The starting design was a 90-residue minibinder modelled against ribosome-binding factor A from a Pseudomonadota bacterium. Its strands lay along a target helix, while its second helix covered the neighbouring target strands and reached another helix.

Target: MPSRPSGGGRLVRLESQVQRVLAELVAREVKDPRVGPLTITQVKLAPDLSIARVYYVPFGGGAGADIEEGLAAAAGFLRGEVGRRAGLRHAPKLEFIFDDSFDRAERLNALIDSANRPRES

Starting design: QSLEKLIDLLEDLFLDNPDDDGVVEVSPEIDDDGNLYVFLNFDDDGNGLYASFVIRFNGDSSPEEVIRYIRRLRLINKLRRRERRREREQ

Computed backbone of the complex, before any changes:
């Protein structure tokens, strides 16, 4: 008999779907010049689907205020398209968050290089 | 063309570390307006979690800038994969 996935598994699959939808929409459909090239790196959904935290990395280092204003201006359009393409009756509100895990990963790699030898195997 | 050289550099970049990245596909596409889109598709250790990074540029960017940016994206996804592996092991 097939086992039913846990509620967490269904949420994670929806997060991946929304991530793919947003990635393509932002790249192809957002024409606001304040929104330069950027990559959607992760989507985290609240369990009740009220909110989607959308993580991004700008190409070229990104000026925070201009991108934030441009994404805020596009948020209504993006929310509507997410609902349509992901089949959601009530699309989540979109919160755009700069993904700072790159800076954290850079510091980790620098520590590993100074230690001369990674520990993993 | 310069775009073809960039695509070759991207393919070489991903061959350097295929096992830890989860990269399954690098797909270029050019639209009617001449914009280049690069799709980077990532697998999550066979668990069905799949991320698609979409990068748009019109050819004004240097190959070095694009490669550095993609290295940043690879590192972010590598960290995310490590976190997911640890959560599954709990």
């Amino acid at each position: 008999m097939p086992s039913r996935p846990s509620g967490g598994g269904r949420l994670v699959r929806l997060e991946s779907q929304v991530q793919r939808v947003l990635a393509e929409l932002v790249a192809r459909e957002v024409k606001d010049p304040r929104v330069g090239p950027l990559t959607i790196t992760q989507v985290k959904l609240a369990p009740d689907l009220s909110i989607a935290r959308v993580y991004y990395v700008p190409f070229g280092g990104g000026a925070g205020a201009d991108i934030e204003e441009g994404l805020a201006a596009a948020a209504g359009f993006l929310r509507g398209e997410v609902g349509r393409r992901a089949g959601l009756r009530h699309a989540p509100k979109l919160e755009f968050i700069f993904d700072d895990s790159f800076d954290r990963a850079e510091r980790l790699n620098a520590l590993i290089d100074s230690a001369n030898r990674p520990r993993e195997s | 063309q310069s775009l073809e050289k960039l695509i070759d550099l991207l393919e070489d970049l991903f061959l350097d570390n295929p096992d830890d990245d989860g990269v399954v596909e690098v797909s270029p596409e050019i639209d009617d307006d001449g914009n280049l889109y690069v799709f980077l598709n990532f697998d999550d250790d066979g668990n069905g979690l799949y991320a698609s990074f979409v990068i748009r540029f019109n050819g004004d960017s240097s190959p070095e800038e694009v490669i550095r940016y993609i290295r940043r994206l690879r590192l972010i996804n590598k960290l995310r994969r490590r976190e997911r592996r640890r959560e599954r092991e709990q």

Binder Y69 hydrogen-bonded to target T39 and V57, binder F53 and L73 packed against target T39, and binder E29 formed a salt bridge with target R28. All structures and binding effects here are predictions, not experimental findings. Each mutant was compared with the parent sequence, meaning the best design up to that point, and swaps always refer to the binder.

## R72H

R72, on the second helix, rested against target F102. The short version for R72H: likely no change in binding. Histidine kept that contact and also reached target E106, so arginine did not seem essential here.

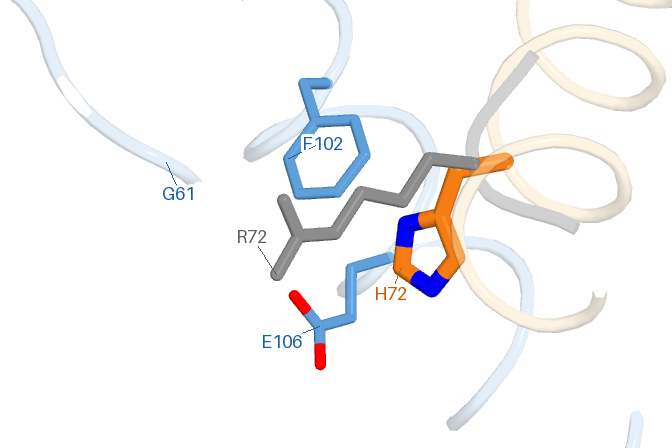
R72H near target F102 and E106, with the old side chain gray, the new one orange and target residues blue. Only one of the repeated predictions is pictured each time, with dashes for its possible hydrogen bonds; the text goes by what most predictions agree on, which may be fewer bonds.

## L49I+S52N+R72W

Loop residue L49 touched target V12, strand residue S52 bonded to the backbone of the target at Q19 and leaned on R20, and R72 met target F102. Under these swaps, the predicted interface became weaker. Tryptophan added target V57, but isoleucine only grazed S16, and the backbone bonds from binder 52 and Y50 disappeared. A loosened strand edge may have outweighed the extra packing.

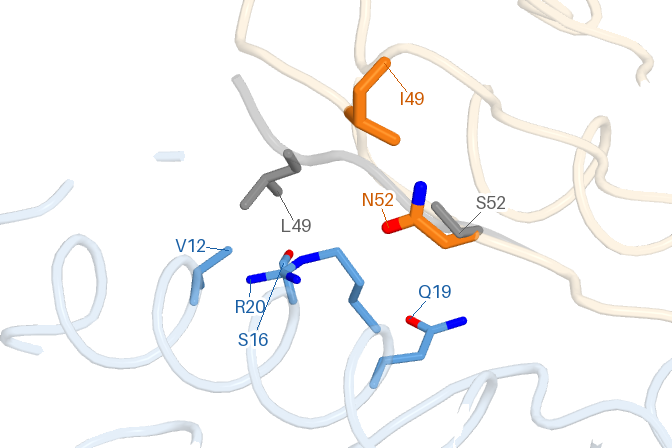
S52N and L49I beside target V12, S16, Q19 and R20.

## L49Q+S61N+L79V

L49 sat on target V12, loop residue S61 on F59, and helical L79 just brushed S101. It would seem that this trio left predicted affinity lower. Asparagine retained F59, while glutamine and valine made only glancing contacts. Binder R56 gained a hydrogen bond, but the backbone bonds to target Q19 and R20 were lost, a plausible cause.

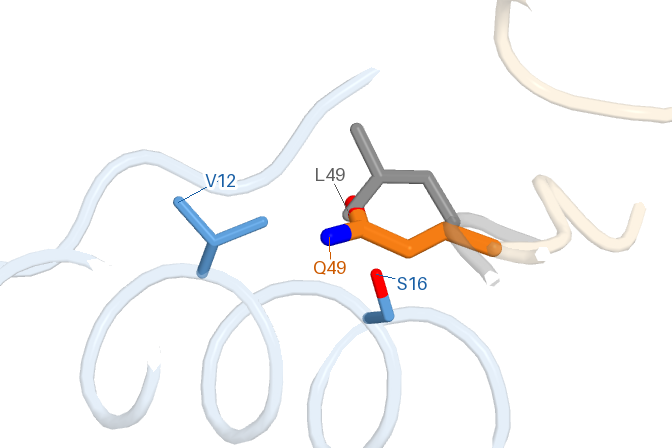
L49Q beside target V12 and S16.

## F39H

F39, on the second strand, skimmed target R28. The short version for F39H: binding was predicted to stay about level. Histidine hydrogen-bonded to R28, perhaps offsetting the loss of binder L49's packing and Y50's backbone bond.

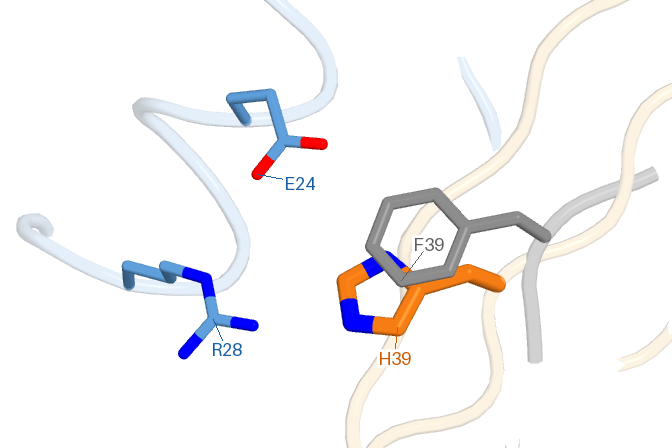
F39H near target E24 and R28.

## L73Q+I76L

On the second helix, L73 covered target T39 and V57, and I76 met S101 and F102. Under this pair, the modelled interface became far weaker, with no reliable placement of the binder. Position 73 may need leucine's fit against those small side chains, though the change in branching at 76 could also have contributed.

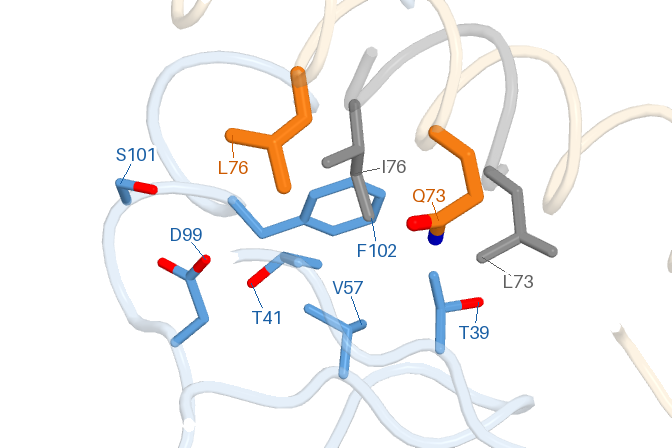
I76L and L73Q with target T39, V57, S101 and F102.

## L79Q+E83Y

L79 hardly reached target S101, and E83, farther along the helix, had no lasting partner. It would seem that these swaps left expected affinity where it was. Glutamine grazed target S101 and A105, and tyrosine found nothing steady, suggesting that neither position bore much load at this stage.

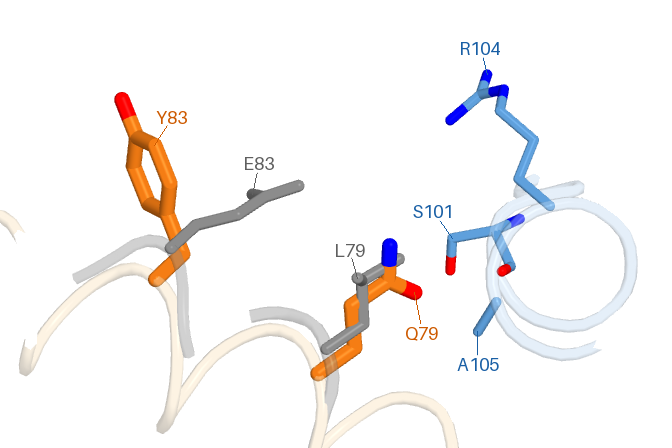
L79Q and E83Y near target S101, R104 and A105.

## F53L+L73F+L75I

F53, on the third strand, lay over target T39 and T41, L73 met T39 and V57, and L75 touched A105. The short version: likely much worse binding, and the prediction settled on no dependable pose. Shrinking one residue over T39 while enlarging another may have spoiled their fit, but no swap was isolated.

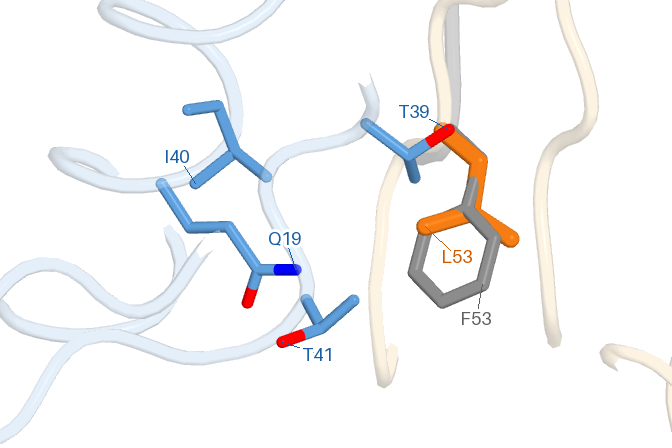
F53L with target Q19, T39, I40 and T41.

## S61G+Y69F+L73F

S61 touched target F59, and L73 lay on T39 and V57. Y69 bonded to the backbones of target T39 and V57 and the T39 side chain, while packing against V57, P58 and F59. Under these swaps, the computed interface became much weaker and its geometry uncertain. Phenylalanine lacks tyrosine's hydrogen-bonding hydroxyl, a likely cost. However, L73 had now changed in all three mutants without a reliable pose, so Y69F could not be singled out.

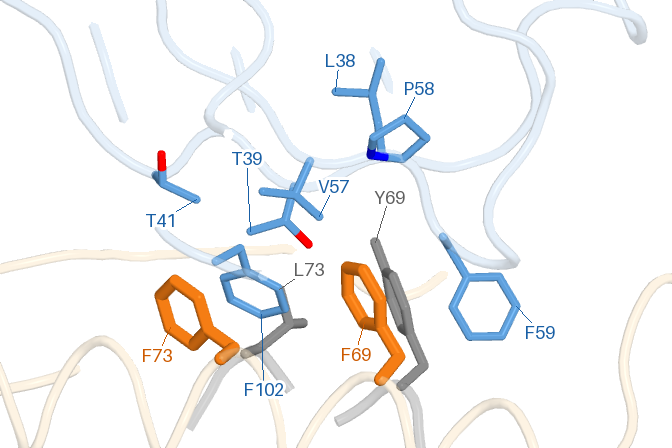
Y69F and L73F with target T39, V57, P58 and F59.

## A51L

A51, on the third strand, made slight contact with target Q19. It would seem that A51L left predicted affinity unchanged. Leucine also only skimmed Q19, so its bulk apparently found nothing to fill. Binder L49 lost its packing against target V12.

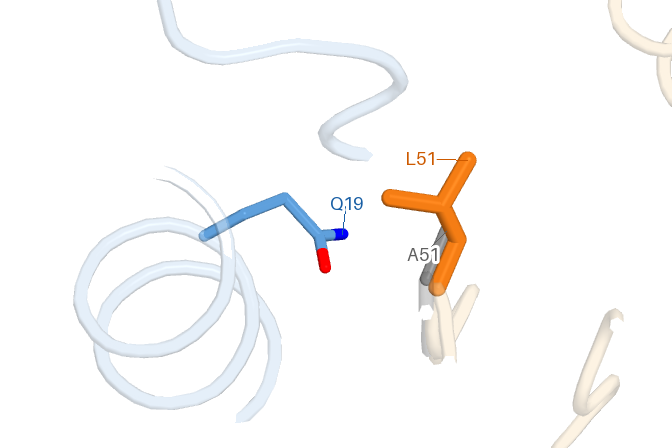
A51L beside target Q19.

## S52V+L75V+R80H

S52 met target Q19 and R20, L75 touched A105, and R80 bonded to the T41 backbone while resting on Q42. The short version: likely better binding, and this mutant became the parent sequence.

V52 still packed on target R20, V75 moved onto F102, and H80 kept Q42 while hydrogen-bonding to D99. Binder R72 gained a salt bridge to target D103, and binder I76 and L79 packed on target T41 and S101, although binder E65 left target F59. The helix may have seated more snugly, and valine suits a strand, but the credit belonged to the group.

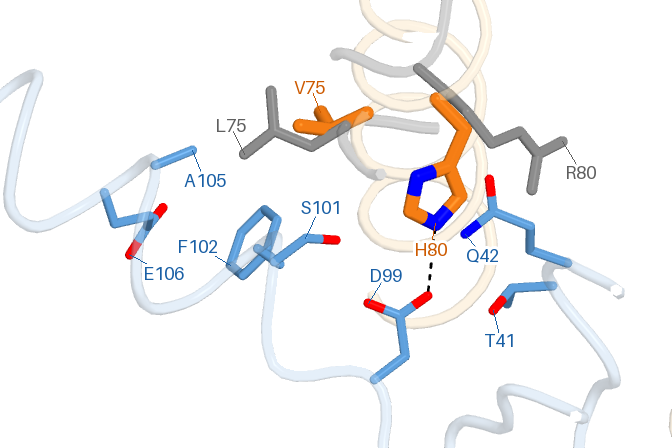
R80H and L75V with target Q42, D99, F102 and A105.

## V66Q

V66, on the second helix, now only grazed target F59. Under V66Q, the predicted interface became stronger, and the swap was carried forward. Glutamine's own contact was just as faint, but binder R56 and N58 gained packing against target P37. The benefit may therefore have been indirect, through that binder loop.

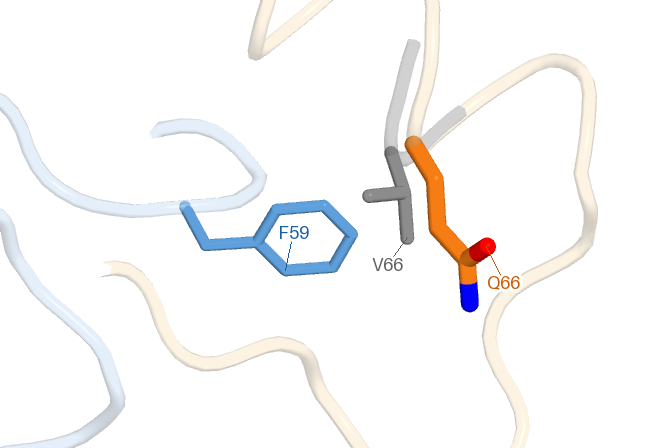
V66Q beside target F59.

## E29Q+L49F+L79D

E29, on the first strand, paired with target R28, while L49 now lay on R13 and L79 on S101. It would seem that these swaps left modelled affinity lower. Q29 reduced the salt bridge to a hydrogen bond, F49 shifted to target V12 and S16, and D79 lost steady contact. A salt bridge from binder E87 to target K44 also went, as did binder R56's packing on target A27. Weaker charge pairing was one plausible cause.

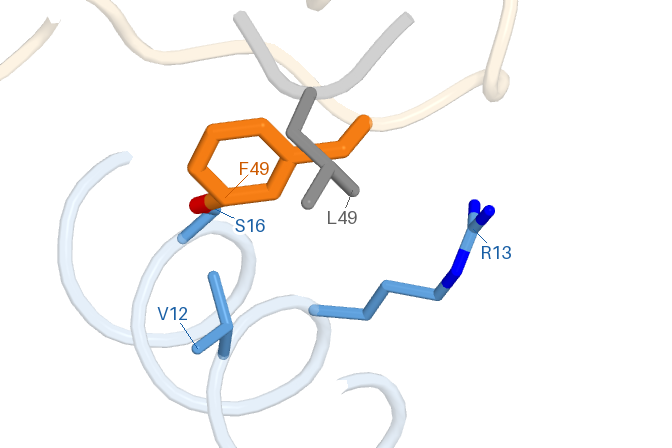
L49F near target V12, R13 and S16.

## D45E+L49E

Loop residue D45 had no stable target contact, and L49 rested on target R13. The short version: likely better binding, so both swaps joined the parent sequence. E49 kept R13 and added a salt bridge to target R20, while E45 remained unengaged. An acid suits this arginine-rich helix, which made L49E the likelier contributor, though it was never tested alone.

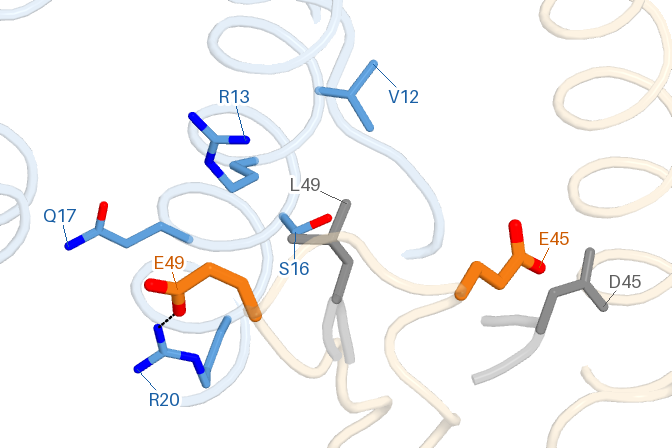
L49E and D45E near target R13, S16, Q17 and R20.

## F39K+F53Y

F39 brushed target E24 and R28, and F53 covered T39 and T41. Under this pair, the computed interface became neither stronger nor weaker. Tyrosine kept the packing and bonded to the target T41 backbone. Lysine paired with target E24 but sat close to positively charged R28, so repulsion may have cancelled the gains.

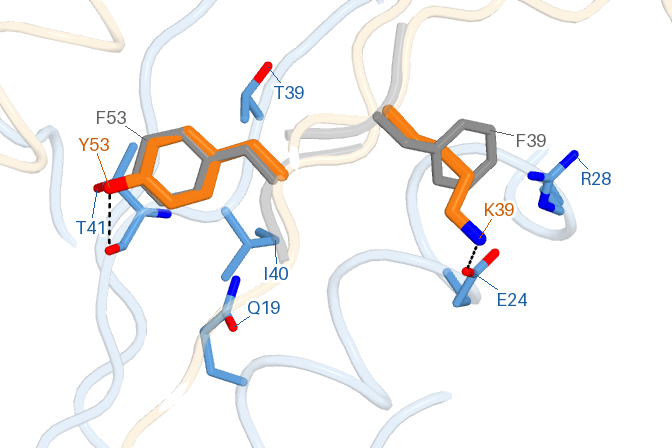
F53Y and F39K with target E24, R28, T39 and T41.

## Y37I+G46D+E89A

Y37, on the second strand, lay against target A27, whereas G46 and E89 had no steady partners. It would seem that this trio left predicted affinity lower. Isoleucine moved to target R28, and the other two stayed unengaged. Despite gains elsewhere, including a salt bridge to target K31, binder R56 and N58 lost packing on target P37 and F59. The tyrosine ring may have helped position this side of the binder.

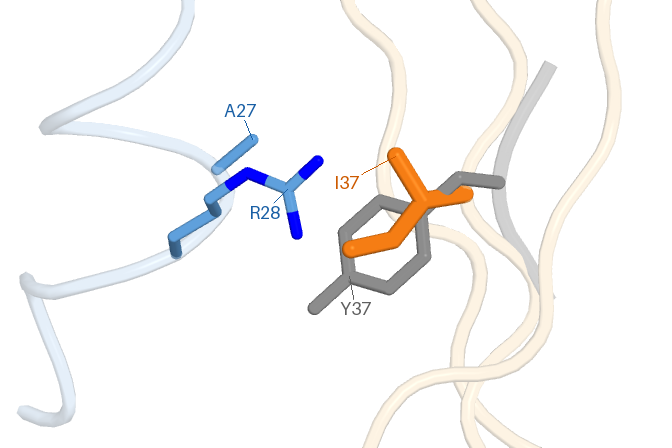
Y37I beside target A27 and R28.

## A51S

A51 still sat at the fringe of target Q19. The short version for A51S: likely no change in binding. Serine made the same faint contact, and together with A51L this suggested a tolerant position.

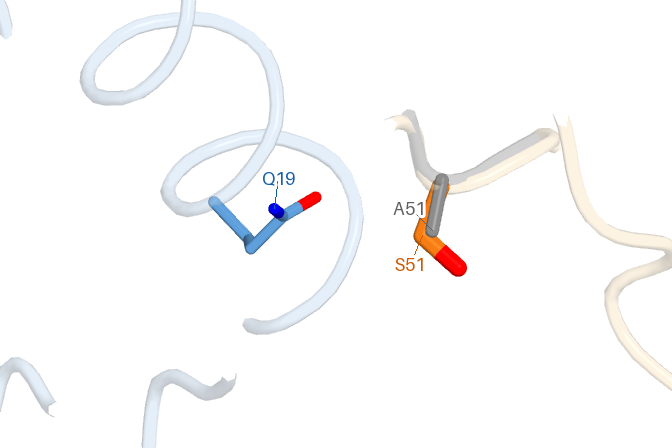
A51S beside target Q19.

## Y37I+F53Y

Y37 rested on target A27, and F53 on T39 and T41. Under these swaps, the modelled interface became far weaker. Both replacements kept those partners, but Y53 lacked its earlier hydrogen bond and binder V54 came off target A27. Since F53Y had been tolerated alongside F39K, suspicion fell on Y37I or the combination. The contacts did not explain so large a drop.

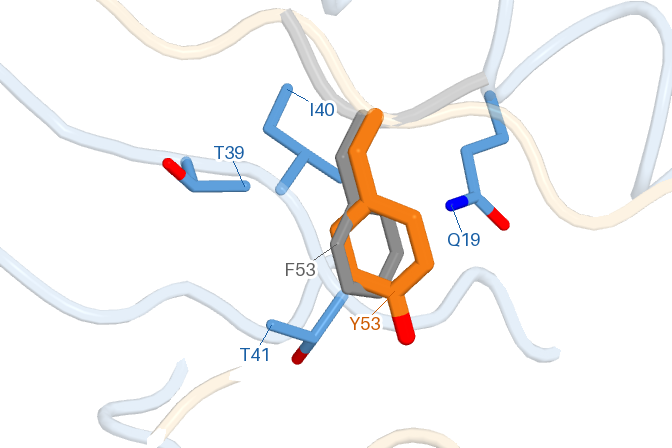
F53Y with target Q19, T39, I40 and T41.

## E29D+L79F+Q90R

E29 paired with target R28, L79 packed against S101 and A105, and terminal Q90 had no lasting contact. It would seem that these swaps left expected affinity lower. Aspartate preserved the salt bridge, phenylalanine kept only S101, and arginine found no partner. The ring may have fitted poorly, though the contacts gave no clear culprit.

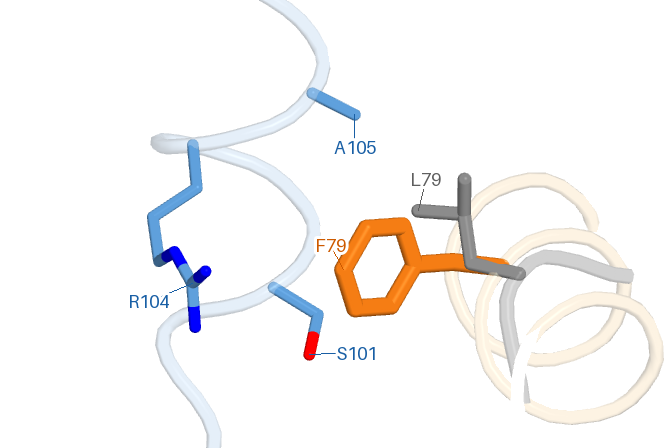
L79F near target S101, R104 and A105.

## Y37L+N47K+Y50F

Y37 lay on target A27, while in the binder loop N47 skimmed target V12 and R13, and Y50 skimmed S16 and R20. The short version: likely worse binding. Leucine scarcely reached A27, lysine had no steady contact, and F50 stayed marginal. Losing the ring at 37 may again have mattered, and lysine was probably a poor neighbour for the target's arginines.

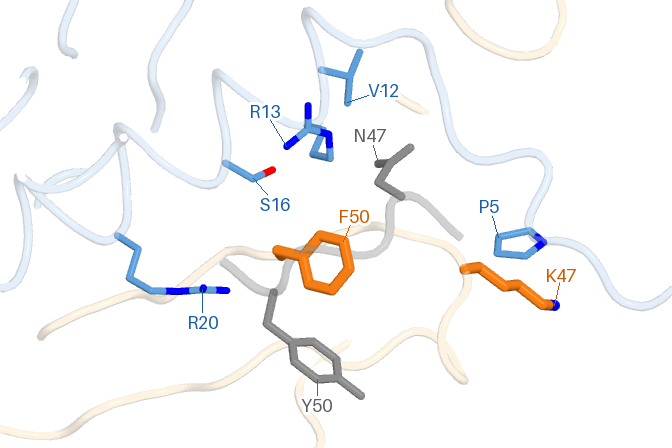
Y50F and N47K near target V12, R13, S16 and R20.

## The resulting design

The best design overall carried D45E+L49E+S52V+V66Q+L75V+R80H. It was predicted to bind far better than the start, with a confidently modelled interface.

Final design: QSLEKLIDLLEDLFLDNPDDDGVVEVSPEIDDDGNLYVFLNFDDEGNGEYAVFVIRFNGDSSPEEQIRYIRRLRVINKLHRRERRREREQ

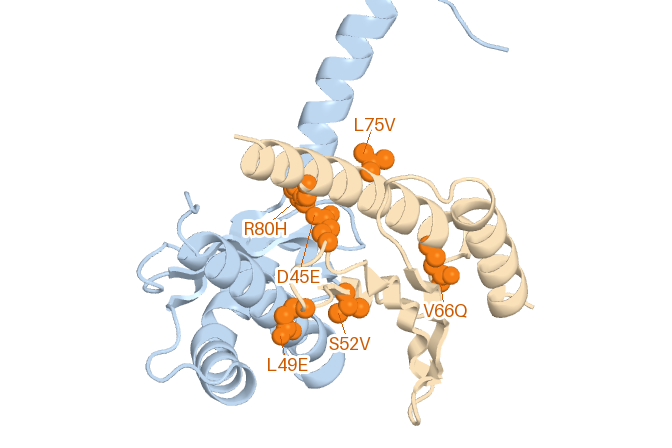
The whole final complex, with the target pale blue, the binder pale orange and side chains that differ from the start as orange spheres.

## What this target wants

The predictions favored a closely fitted centre over target T39, T41 and V57 to F59, with an aromatic ring at binder 53, a hydrogen-bonding tyrosine at 69 and leucine at 73. Beside it, binder V75, I76 and L79 supplied aliphatic packing around target S101, F102 and A105, and H80 bonded to target D99.

Along the target helix, they favored tyrosine at binder 37 and valine at 54 against target A27, with V52 holding the backbone bond to target Q19. Acids suited the basic residues around the edge: binder E29 for target R28, E49 for R20 and E87 for K44. Binder 66 preferred glutamine to valine, and 51 tolerated both replacements tried.

The changes to avoid were replacing L73, putting an aliphatic residue at 37 and loosening the strand edge near target Q19 and R20. These all came from mutants with several swaps, so the blame on any single position remained an inference.